The target was the regulatory protein RecX from Actinomycetes, possibly only one domain of it.

Target sequence: MRQLTGAPKSRKQLQEALTRKGCPPEVAREVLDRFEEVGLVDDEAYAQAFIRSKQAGRGLARRAISHELRAKGVDDELAQSLLDEVDPEDERARAHELVAKKLRSMHGLDRAVQTRRLAGMLARKGYGHDVARVVITEALDAEPEHQRD

Starting antibody Fv, with the heavy and light chains each numbered sequentially: VH: EVQLQESGPSLVKPSQTLSLTCSVTGDSIESGFLSWIRKFPGNKLEYMGYIWDEEFIGYHPSLKSRISITRDTSKNQHYLQLSSVTTEDTATYYCANDLSNYWGEGTLVTVSA VL: DIVLTQSPATLSVTPGDSVSLSCRASQSVSSYLHWYQQKSHESPRLLIKYASTLESGIPSRFSGSGSGTDFTLSINSVETEDFGMYFCQQVNSFPDTFGGGTKLEIK

Predicted starting complex, target first:
Amino acid sequence: MRQLTGAPKSRKQLQEALTRKGCPPEVAREVLDRFEEVGLVDDEAYAQAFIRSKQAGRGLARRAISHELRAKGVDDELAQSLLDEVDPEDERARAHELVAKKLRSMHGLDRAVQTRRLAGMLARKGYGHDVARVVITEALDAEPEHQRD
Amino acid sequence: EVQLQESGPSLVKPSQTLSLTCSVTGDSIESGFLSWIRKFPGNKLEYMGYIWDEEFIGYHPSLKSRISITRDTSKNQHYLQLSSVTTEDTATYYCANDLSNYWGEGTLVTVSA
Amino acid sequence: DIVLTQSPATLSVTPGDSVSLSCRASQSVSSYLHWYQQKSHESPRLLIKYASTLESGIPSRFSGSGSGTDFTLSINSVETEDFGMYFCQQVNSFPDTFGGGTKLEIK
Repeated sequence: MRQLTGAPKSRKQLQEALTRKGCPPEVAREVLDRFEEVGLVDDEAYAQAFIRSKQAGRGLARRAISHELRAKGVDDELAQSLLDEVDPEDERARAHELVAKKLRSMHGLDRAVQTRRLAGMLARKGYGHDVARVVITEALDAEPEHQRD
Repeated sequence: EVQLQESGPSLVKPSQTLSLTCSVTGDSIESGFLSWIRKFPGNKLEYMGYIWDEEFIGYHPSLKSRISITRDTSKNQHYLQLSSVTTEDTATYYCANDLSNYWGEGTLVTVSA
Repeated sequence: DIVLTQSPATLSVTPGDSVSLSCRASQSVSSYLHWYQQKSHESPRLLIKYASTLESGIPSRFSGSGSGTDFTLSINSVETEDFGMYFCQQVNSFPDTFGGGTKLEIK
């Protein structure tokens, strides 16, 4: 019961918490099944909130969020169905915002260094090659320090 | 001055593995997405895949069961391996940097018995 | 895969003529289209990036226009060094795809 009064938890997180408290696996399974029946455990609601939080807070793209949802024990098919609703243009816009913000701390560095750091940042956040190369090139070409070449 | 140059065998037998090297001078291979593109007889071009690093690689879906793109940063090189080749893999192979859009001059590979 | 169709396949002109080359996409690629020139035994050379942006070091007689599905490369007053192959590349959606090319040759 205490595990349900804090931040939202996935079924897997609750199972792990019960295991740490010494709950036998069969008892943990029965308890969690009952909680799902009455709506106290809801992996779909968890995944929806998780997606919104990671997009807004860390700017993660679908691939990174999918990986993290799998680690939280969310079913792959459920995660994919929710992530398929993400607009590709919204992801591209988030990548532009991340690059613009990061670039402010890199004025004066060589273009190759800026490129390497921006690509690494976008890769770690799960952005694909097609988004990364377009966004990086547009951002760097717009910088005054690169326009006199 | 940045230069990309492809190297490897010009003739490969069917069922063998095609292995090519891209050698880069004048820039670090860490400065972009490194890709392989091939031009078939008849001038059709195909984007085969890319590598940024060992955790950020993408392959054309039609090739993903038999393609491998790798790199060696200490030699400033990246590599293409294409297994189980057929005569349909006969093409001029180019390496490129997808951020700078510089391409190599290409190397013709013929797959023939 | 997004299909890019270039026309005409061959364009025969006299130096000094102005020409336009067409690239049509099977679905929208927004402005994410590049134009290249390739002469025999040479590397492809980027001319126009993102439909209309002239690459640094490319002569101003080259220009690009279009968005969505219809794109045009224009050469104002062709010079003898301009003869060769021209092709387009979409960079909107992986995998990238290319047009079949237009050969620009001397009449």

All structures and binding changes described here were predicted by computer, and none was measured in the lab.

## Mutant 1: light 50 and 94

The first mutant changed light tyrosine 50 to aspartate and light phenylalanine 94 to tryptophan. Tyr50, in CDR-L2, had rested against target Val134 and Thr137, while Phe94, in CDR-L3, had only grazed target His129 and Asp130.

The modelled interface deteriorated sharply, and the starting design remained the parent. The antibody could not be placed reliably, so there were no new contacts to read. Aspartate seemed a poor substitute for a ring covering a valine, but this pair alone could not show which mutation did the damage.

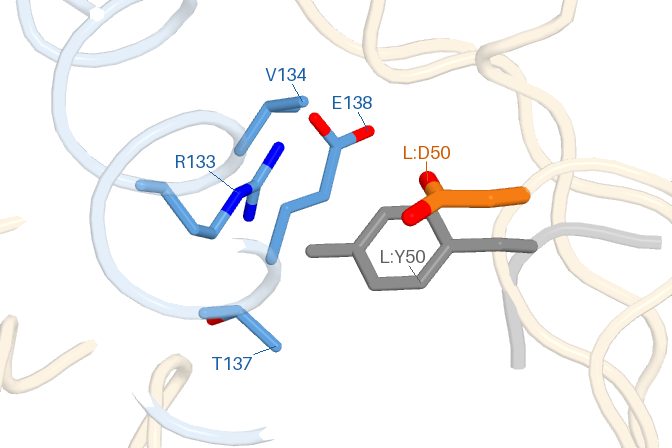
Light tyrosine 50 to aspartate, with the old side chain in gray, the new one in orange, and target Arg133, Val134, Thr137 and Glu138 in blue. These views use one predicted model apiece and draw its polar contacts as dashes; the text follows the consensus of the predictions, so the two can differ.

## Mutant 2: heavy 33

In CDR-H1, heavy phenylalanine 33 was changed to methionine. Its ring had lain against target His129 and Ala132.

Computed binding went down steeply, and the mutation was dropped. No dependable pose emerged. Methionine is hydrophobic but flexible and has no flat face, so the site probably needed the shape of the ring as well as its nonpolar surface.

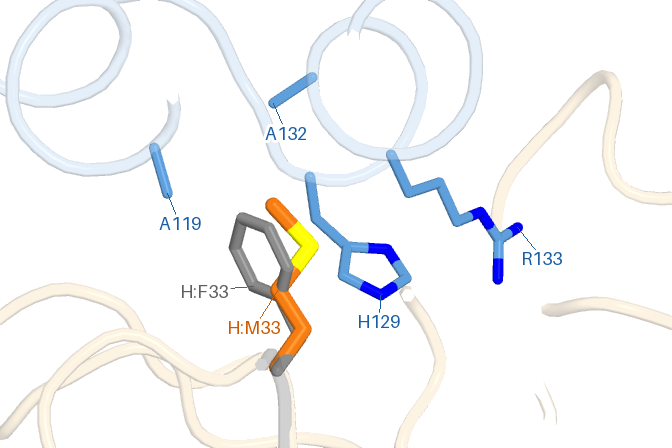
Heavy phenylalanine 33 to methionine, with target Ala119, His129, Ala132 and Arg133.

## Mutant 3: heavy 33 and light 32

This mutant combined heavy phenylalanine 33 to leucine with light tyrosine 32 to phenylalanine. Phe33 had met target His129 and Ala132, and Tyr32, in CDR-L1, had leaned on target Arg92 and Val134.

The result was a large fall in computed binding, and neither mutation was kept. The pose was again too uncertain to interpret. A second non-aromatic residue faring badly at heavy 33 fitted a need for the ring, although the light mutation could have contributed.

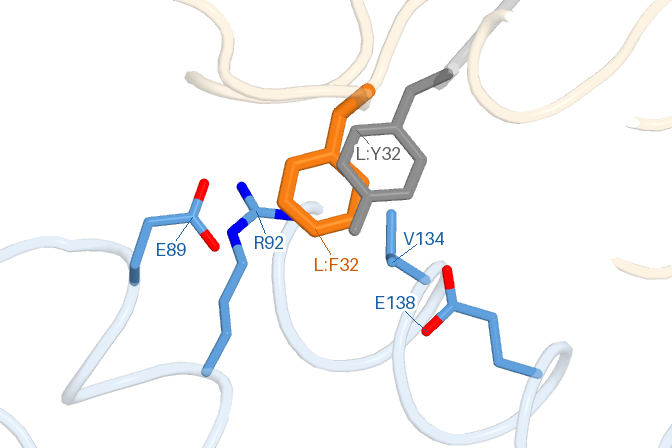
Light tyrosine 32 to phenylalanine, with target Glu89, Arg92, Val134 and Glu138.

## Mutant 4: light 32

Light tyrosine 32 to phenylalanine was then made alone, removing just the hydroxyl from the ring beside target Arg92 and Val134.

The modelled interface deteriorated, plainly but less than in mutant 3, and the parent stood. Phe32 touched the same target residues as the tyrosine, so the contacts did not explain the loss. The hydroxyl may have suited the charged surroundings. The milder outcome also suggested that heavy Leu33 had added harm of its own in mutant 3.

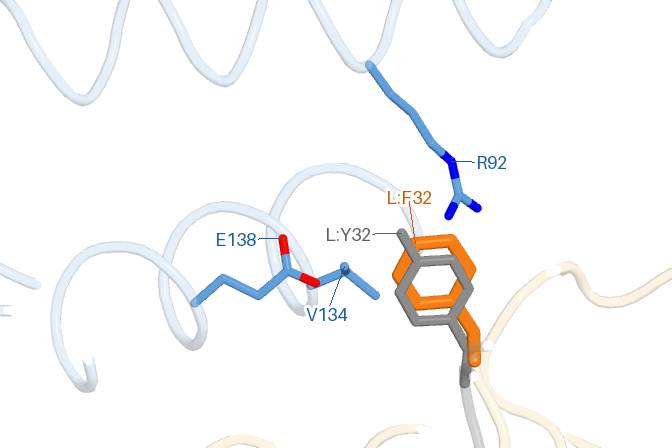
Light tyrosine 32 to phenylalanine, with target Arg92, Val134 and Glu138.

## Mutant 5: light 93

The next mutation was light serine 93 to glutamate, in CDR-L3. The serine had made only slight contact with target Asp130.

Computed binding held about level, and the serine was retained. Glu93 likewise just brushed Asp130. The position was probably too peripheral for the like charges to matter much.

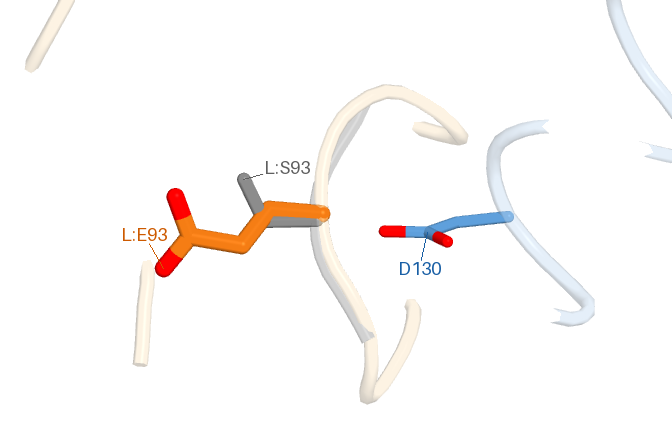
Light serine 93 to glutamate, with target Asp130.

## Mutant 6: light 94

Light phenylalanine 94 to tryptophan was made by itself. The phenylalanine had scarcely reached target His129 and Asp130.

The modelled interface improved, and this mutant became the parent. Trp94 settled against target Asp130 and Arg133, and the pose shifted. Heavy Phe33 moved from target His129 and Ala132 to Ile136, and heavy Tyr50 gained contact with target Arg133. Target His129 lost its hydrogen bond to heavy Tyr47 and formed one with the backbone of heavy Glu55.

The larger ring probably bridged a gap that phenylalanine could not, and an indole makes a good partner for arginine. This result also pointed to light Asp50 as the likely problem in mutant 1.

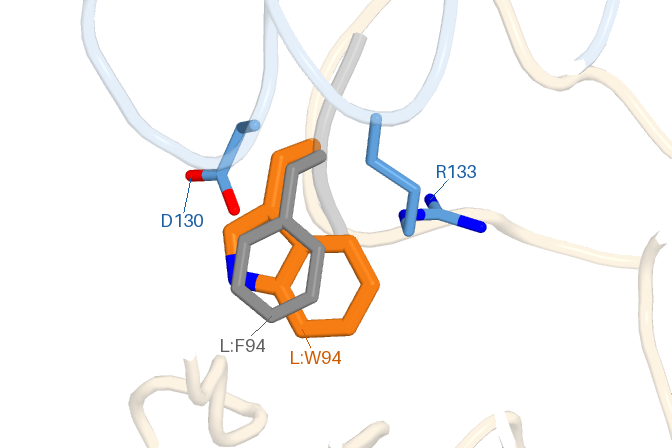
Light phenylalanine 94 to tryptophan, with target Asp130 and Arg133 and the old antibody laid onto the new pose.

## Mutant 7: heavy 50 and 100

Heavy tyrosine 50 to tryptophan was paired with heavy serine 100 to aspartate. In the new parent, Tyr50 of CDR-H2 had hydrogen-bonded to target Asp130 and lain against Arg133. Ser100 of CDR-H3 had lightly touched target Arg111 and Arg148.

Computed binding went far down, and both mutations were discarded. Trp50 contacted target His129 and Arg133 but lacked the bond to Asp130, and Asp100 found no lasting partner despite the nearby arginines. Heavy Phe33, Trp52 and Glu55 also lost contacts. The bulkier ring and missing hydroxyl at heavy 50 were plausible causes, though neither mutation was isolated.

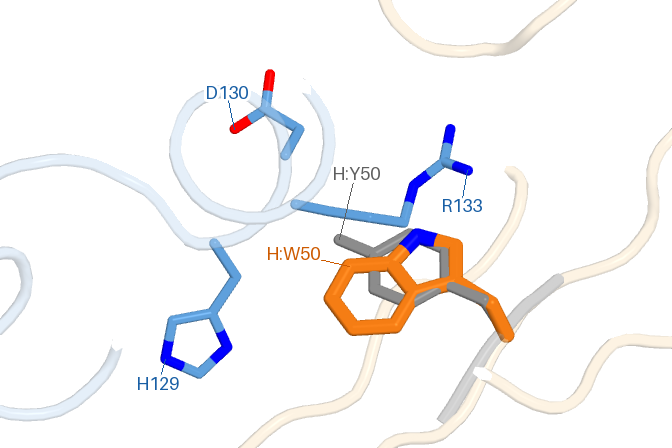
Heavy tyrosine 50 to tryptophan, with target His129, Asp130 and Arg133.

## Mutant 8: heavy 50 and light 91

Here heavy tyrosine 50 to tryptophan came with light valine 91 to aspartate. Tyr50 had engaged target Asp130 and Arg133, while Val91 of CDR-L3 had skimmed target Val134.

The modelled interface deteriorated severely, leaving the parent in place. The antibody took a different pose, with Trp50 on target Thr115 and Arg116, and Asp91 in a backbone hydrogen bond with target Arg117. Trp50 was common to two large losses, which made it suspect, but a charge beside target Val134 could also have disfavored the earlier pose.

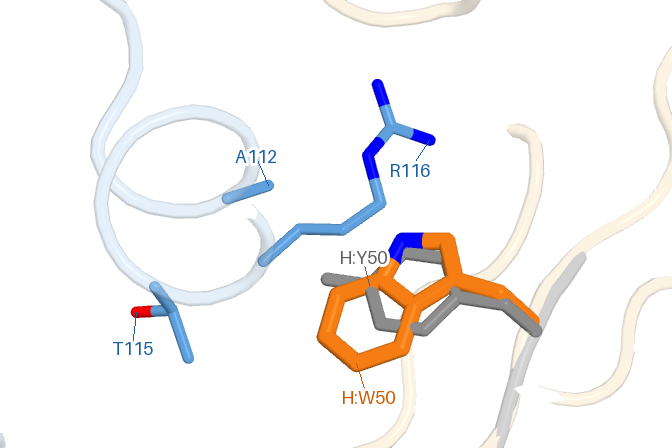
Heavy tyrosine 50 to tryptophan, with target Ala112, Thr115 and Arg116 and the old antibody laid onto the new pose.

## Mutant 9: heavy 102

In CDR-H3, heavy tyrosine 102 was changed to aspartate. The tyrosine had lain against Arg148, in a loop near the target's C-terminus.

A steep drop in computed binding ruled the mutation out. Asp102 formed no salt bridge or other stable contact. The pose shifted, with heavy Phe33 leaving target Ile136, heavy Tyr50 trading target Arg133 for His129, and heavy Trp52 sliding from target Thr115 to Ala119 and Ala123. A ring offers arginine a broad surface, whereas the short aspartate was probably unable to reach it.

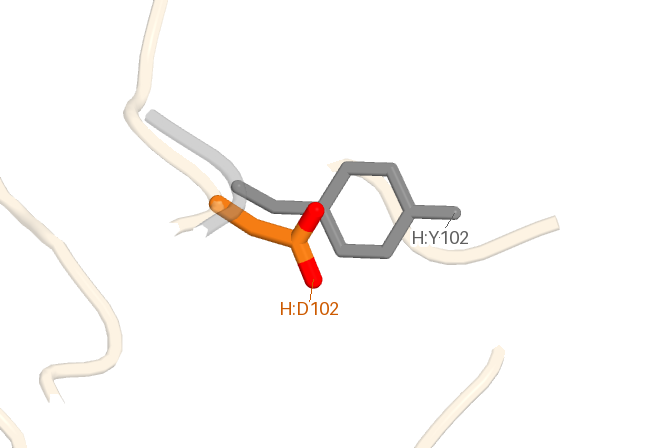
Heavy tyrosine 102 to aspartate, with the old antibody laid onto the new pose and no target residue near enough to draw.

## Mutant 10: heavy 102 and light 96

This mutant carried heavy tyrosine 102 to phenylalanine and light aspartate 96 to serine. Tyr102 had contacted target Arg148, and Asp96 of CDR-L3 had formed a salt bridge with target Arg133.

Computed binding went down, and the parent was unchanged. Phe102 stayed on Arg148, but Ser96 had no steady contact and light Trp94 lost its hold on Arg133. The missing salt bridge was the likelier cause, perhaps because it had positioned the arginine against the tryptophan. A cost from losing the tyrosine hydroxyl could not be excluded.

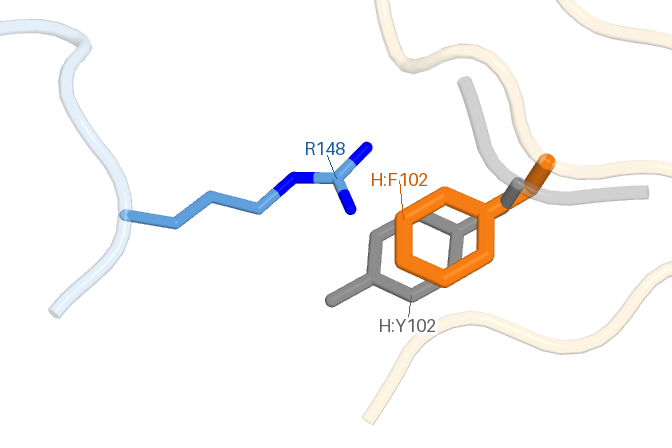
Heavy tyrosine 102 to phenylalanine, with target Arg148.

## Mutant 11: heavy 56

Heavy phenylalanine 56 to tyrosine added a hydroxyl in CDR-H2. The phenylalanine had nestled among target Ala119, His129, Ala132 and Arg133.

The modelled interface deteriorated, so phenylalanine stayed. Tyr56 lay against target Arg63 and Ala123 instead. Heavy Leu99 lost contact with target Thr137, light Lys49 with target Asp141, and light Trp94 with target Arg133. The snug, alanine-lined site probably had no room or partner for a hydroxyl.

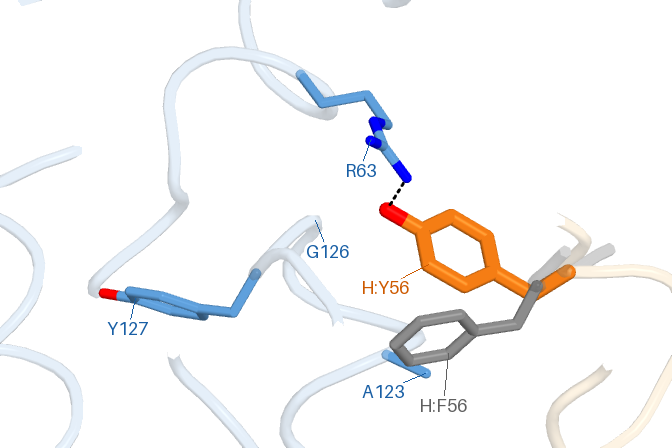
Heavy phenylalanine 56 to tyrosine, with target Arg63, Ala123, Gly126 and Tyr127 and the old antibody laid onto the new pose.

## Mutant 12: heavy 52 and 98

Heavy tryptophan 52 to leucine was combined with heavy aspartate 98 to serine. Trp52 of CDR-H2 had covered target Ala112, Thr115 and Arg116, and Asp98 of CDR-H3 had made a salt bridge with target Arg133.

Computed binding went up, and the mutant became the parent with both mutations. Leu52 kept only target Thr115, and Ser98 just grazed target Thr137. Elsewhere, the backbone of heavy Ser31 gained a hydrogen bond to target Thr115, while heavy Tyr50 gained contact with target His129 and a bond to the backbone of Asp130. Light Lys49 lost contact with target Asp141, and light Asn92 lost a hydrogen bond to target Arg92.

The smaller side chains may have let the heavy loops seat more closely, with light Asp96 still pairing with target Arg133. Neither mutation could be credited alone.

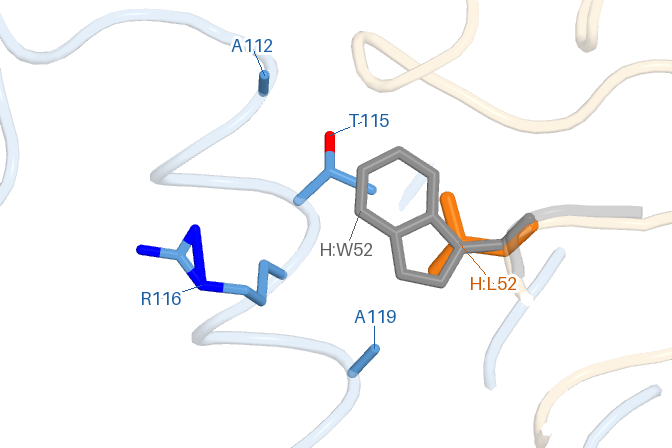
Heavy tryptophan 52 to leucine, with target Ala112, Thr115, Arg116 and Ala119.

## Mutant 13: heavy 58 and light 91

The mutations here were heavy glycine 58 to serine and light valine 91 to phenylalanine. Gly58 of CDR-H2 had no regular target contact, and Val91 had sat at the edge of target Val134.

The modelled interface was essentially unchanged, and neither was adopted. Ser58 hydrogen-bonded to target Asp130, and Phe91 pressed against Val134. Heavy Tyr50 exchanged its close contact with target His129 for a bond to that residue's backbone. Heavy Phe33 lost target Ile136, and heavy Ile57 lost its backbone bond to target His129. The gains and losses may have cancelled.

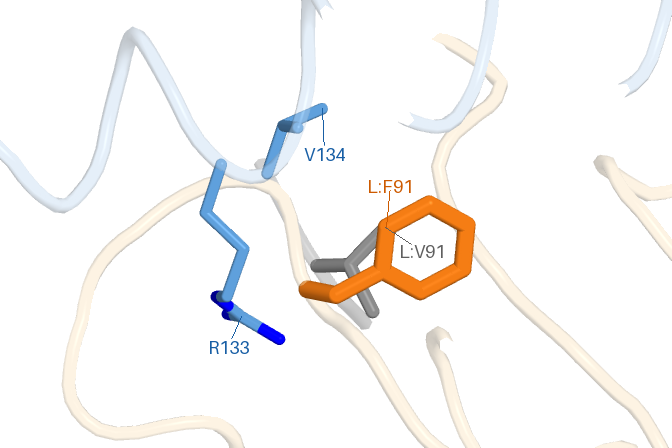
Light valine 91 to phenylalanine, with target Arg133 and Val134.

## Mutant 14: light 55 and 91

Light glutamate 55 to alanine accompanied light valine 91 to phenylalanine. Glu55 of CDR-L2 had made no sustained target contact, and Val91 had only a marginal one with target Val134.

Computed binding stayed about the same, and the parent was kept. Ala55 also stayed clear of the target, while Phe91 again made fuller contact with Val134. The ring apparently fitted there without adding much.

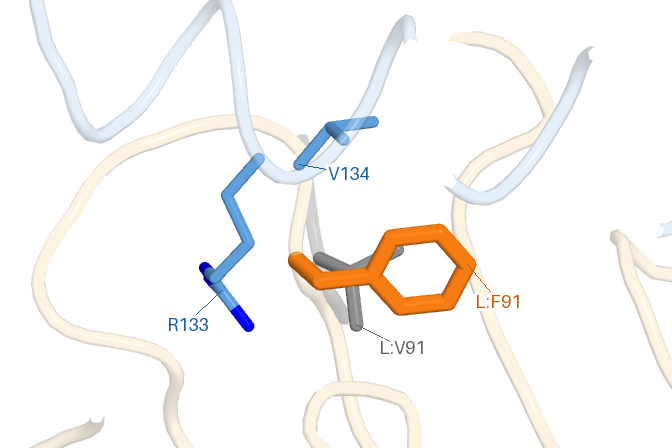
Light valine 91 to phenylalanine, with target Arg133 and Val134.

## Final design

Mutant 12 was the best overall, carrying light phenylalanine 94 to tryptophan, heavy tryptophan 52 to leucine and heavy aspartate 98 to serine. Its computed binding was far above that of the start, although its modelled interface was only moderately certain.

Final sequence: VH: EVQLQESGPSLVKPSQTLSLTCSVTGDSIESGFLSWIRKFPGNKLEYMGYILDEEFIGYHPSLKSRISITRDTSKNQHYLQLSSVTTEDTATYYCANSLSNYWGEGTLVTVSA VL: DIVLTQSPATLSVTPGDSVSLSCRASQSVSSYLHWYQQKSHESPRLLIKYASTLESGIPSRFSGSGSGTDFTLSINSVETEDFGMYFCQQVNSWPDTFGGGTKLEIK

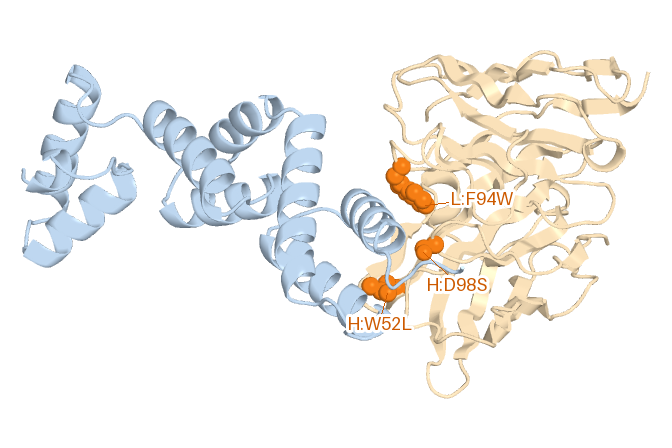
The final complex, with the target in pale blue, the antibody in pale orange, and side chains that differ from the start as orange spheres.

## What the predictions favored

The interface centered on the target helix from His129 to Asp141, and above all on Arg133. The predictions favored surrounding this arginine with aromatic rings, from heavy Phe33, Tyr50 and Phe56 and light Trp94, and pairing it with light Asp96. Heavy Tyr47 added a hydrogen bond to it, and the backbone of heavy Glu55 and Ile57 held target His129.

Farther out, they favored tyrosines. Light Tyr32 lay on target Arg92 and Val134 and, in the final design, hydrogen-bonded to His96 and Glu138. Light Tyr50 met target Glu138, and heavy Tyr102 met target Arg148. The smaller heavy Leu52 and Ser98 were favored as a pair, while the substitutions at light 55 and 93, heavy 58, and phenylalanine at light 91 brought no evident gain.

The changes to avoid were losing the ring at heavy 33, adding a hydroxyl at heavy 56, removing one at light 32, and placing aspartate at heavy 102. Combined mutants also argued, less directly, against tryptophan at heavy 50, serine at light 96, and aspartate at light 50, light 91 or heavy 100. Despite the target's many arginines, no added acid raised predicted binding, and well-fitted rings around an existing salt bridge fared better.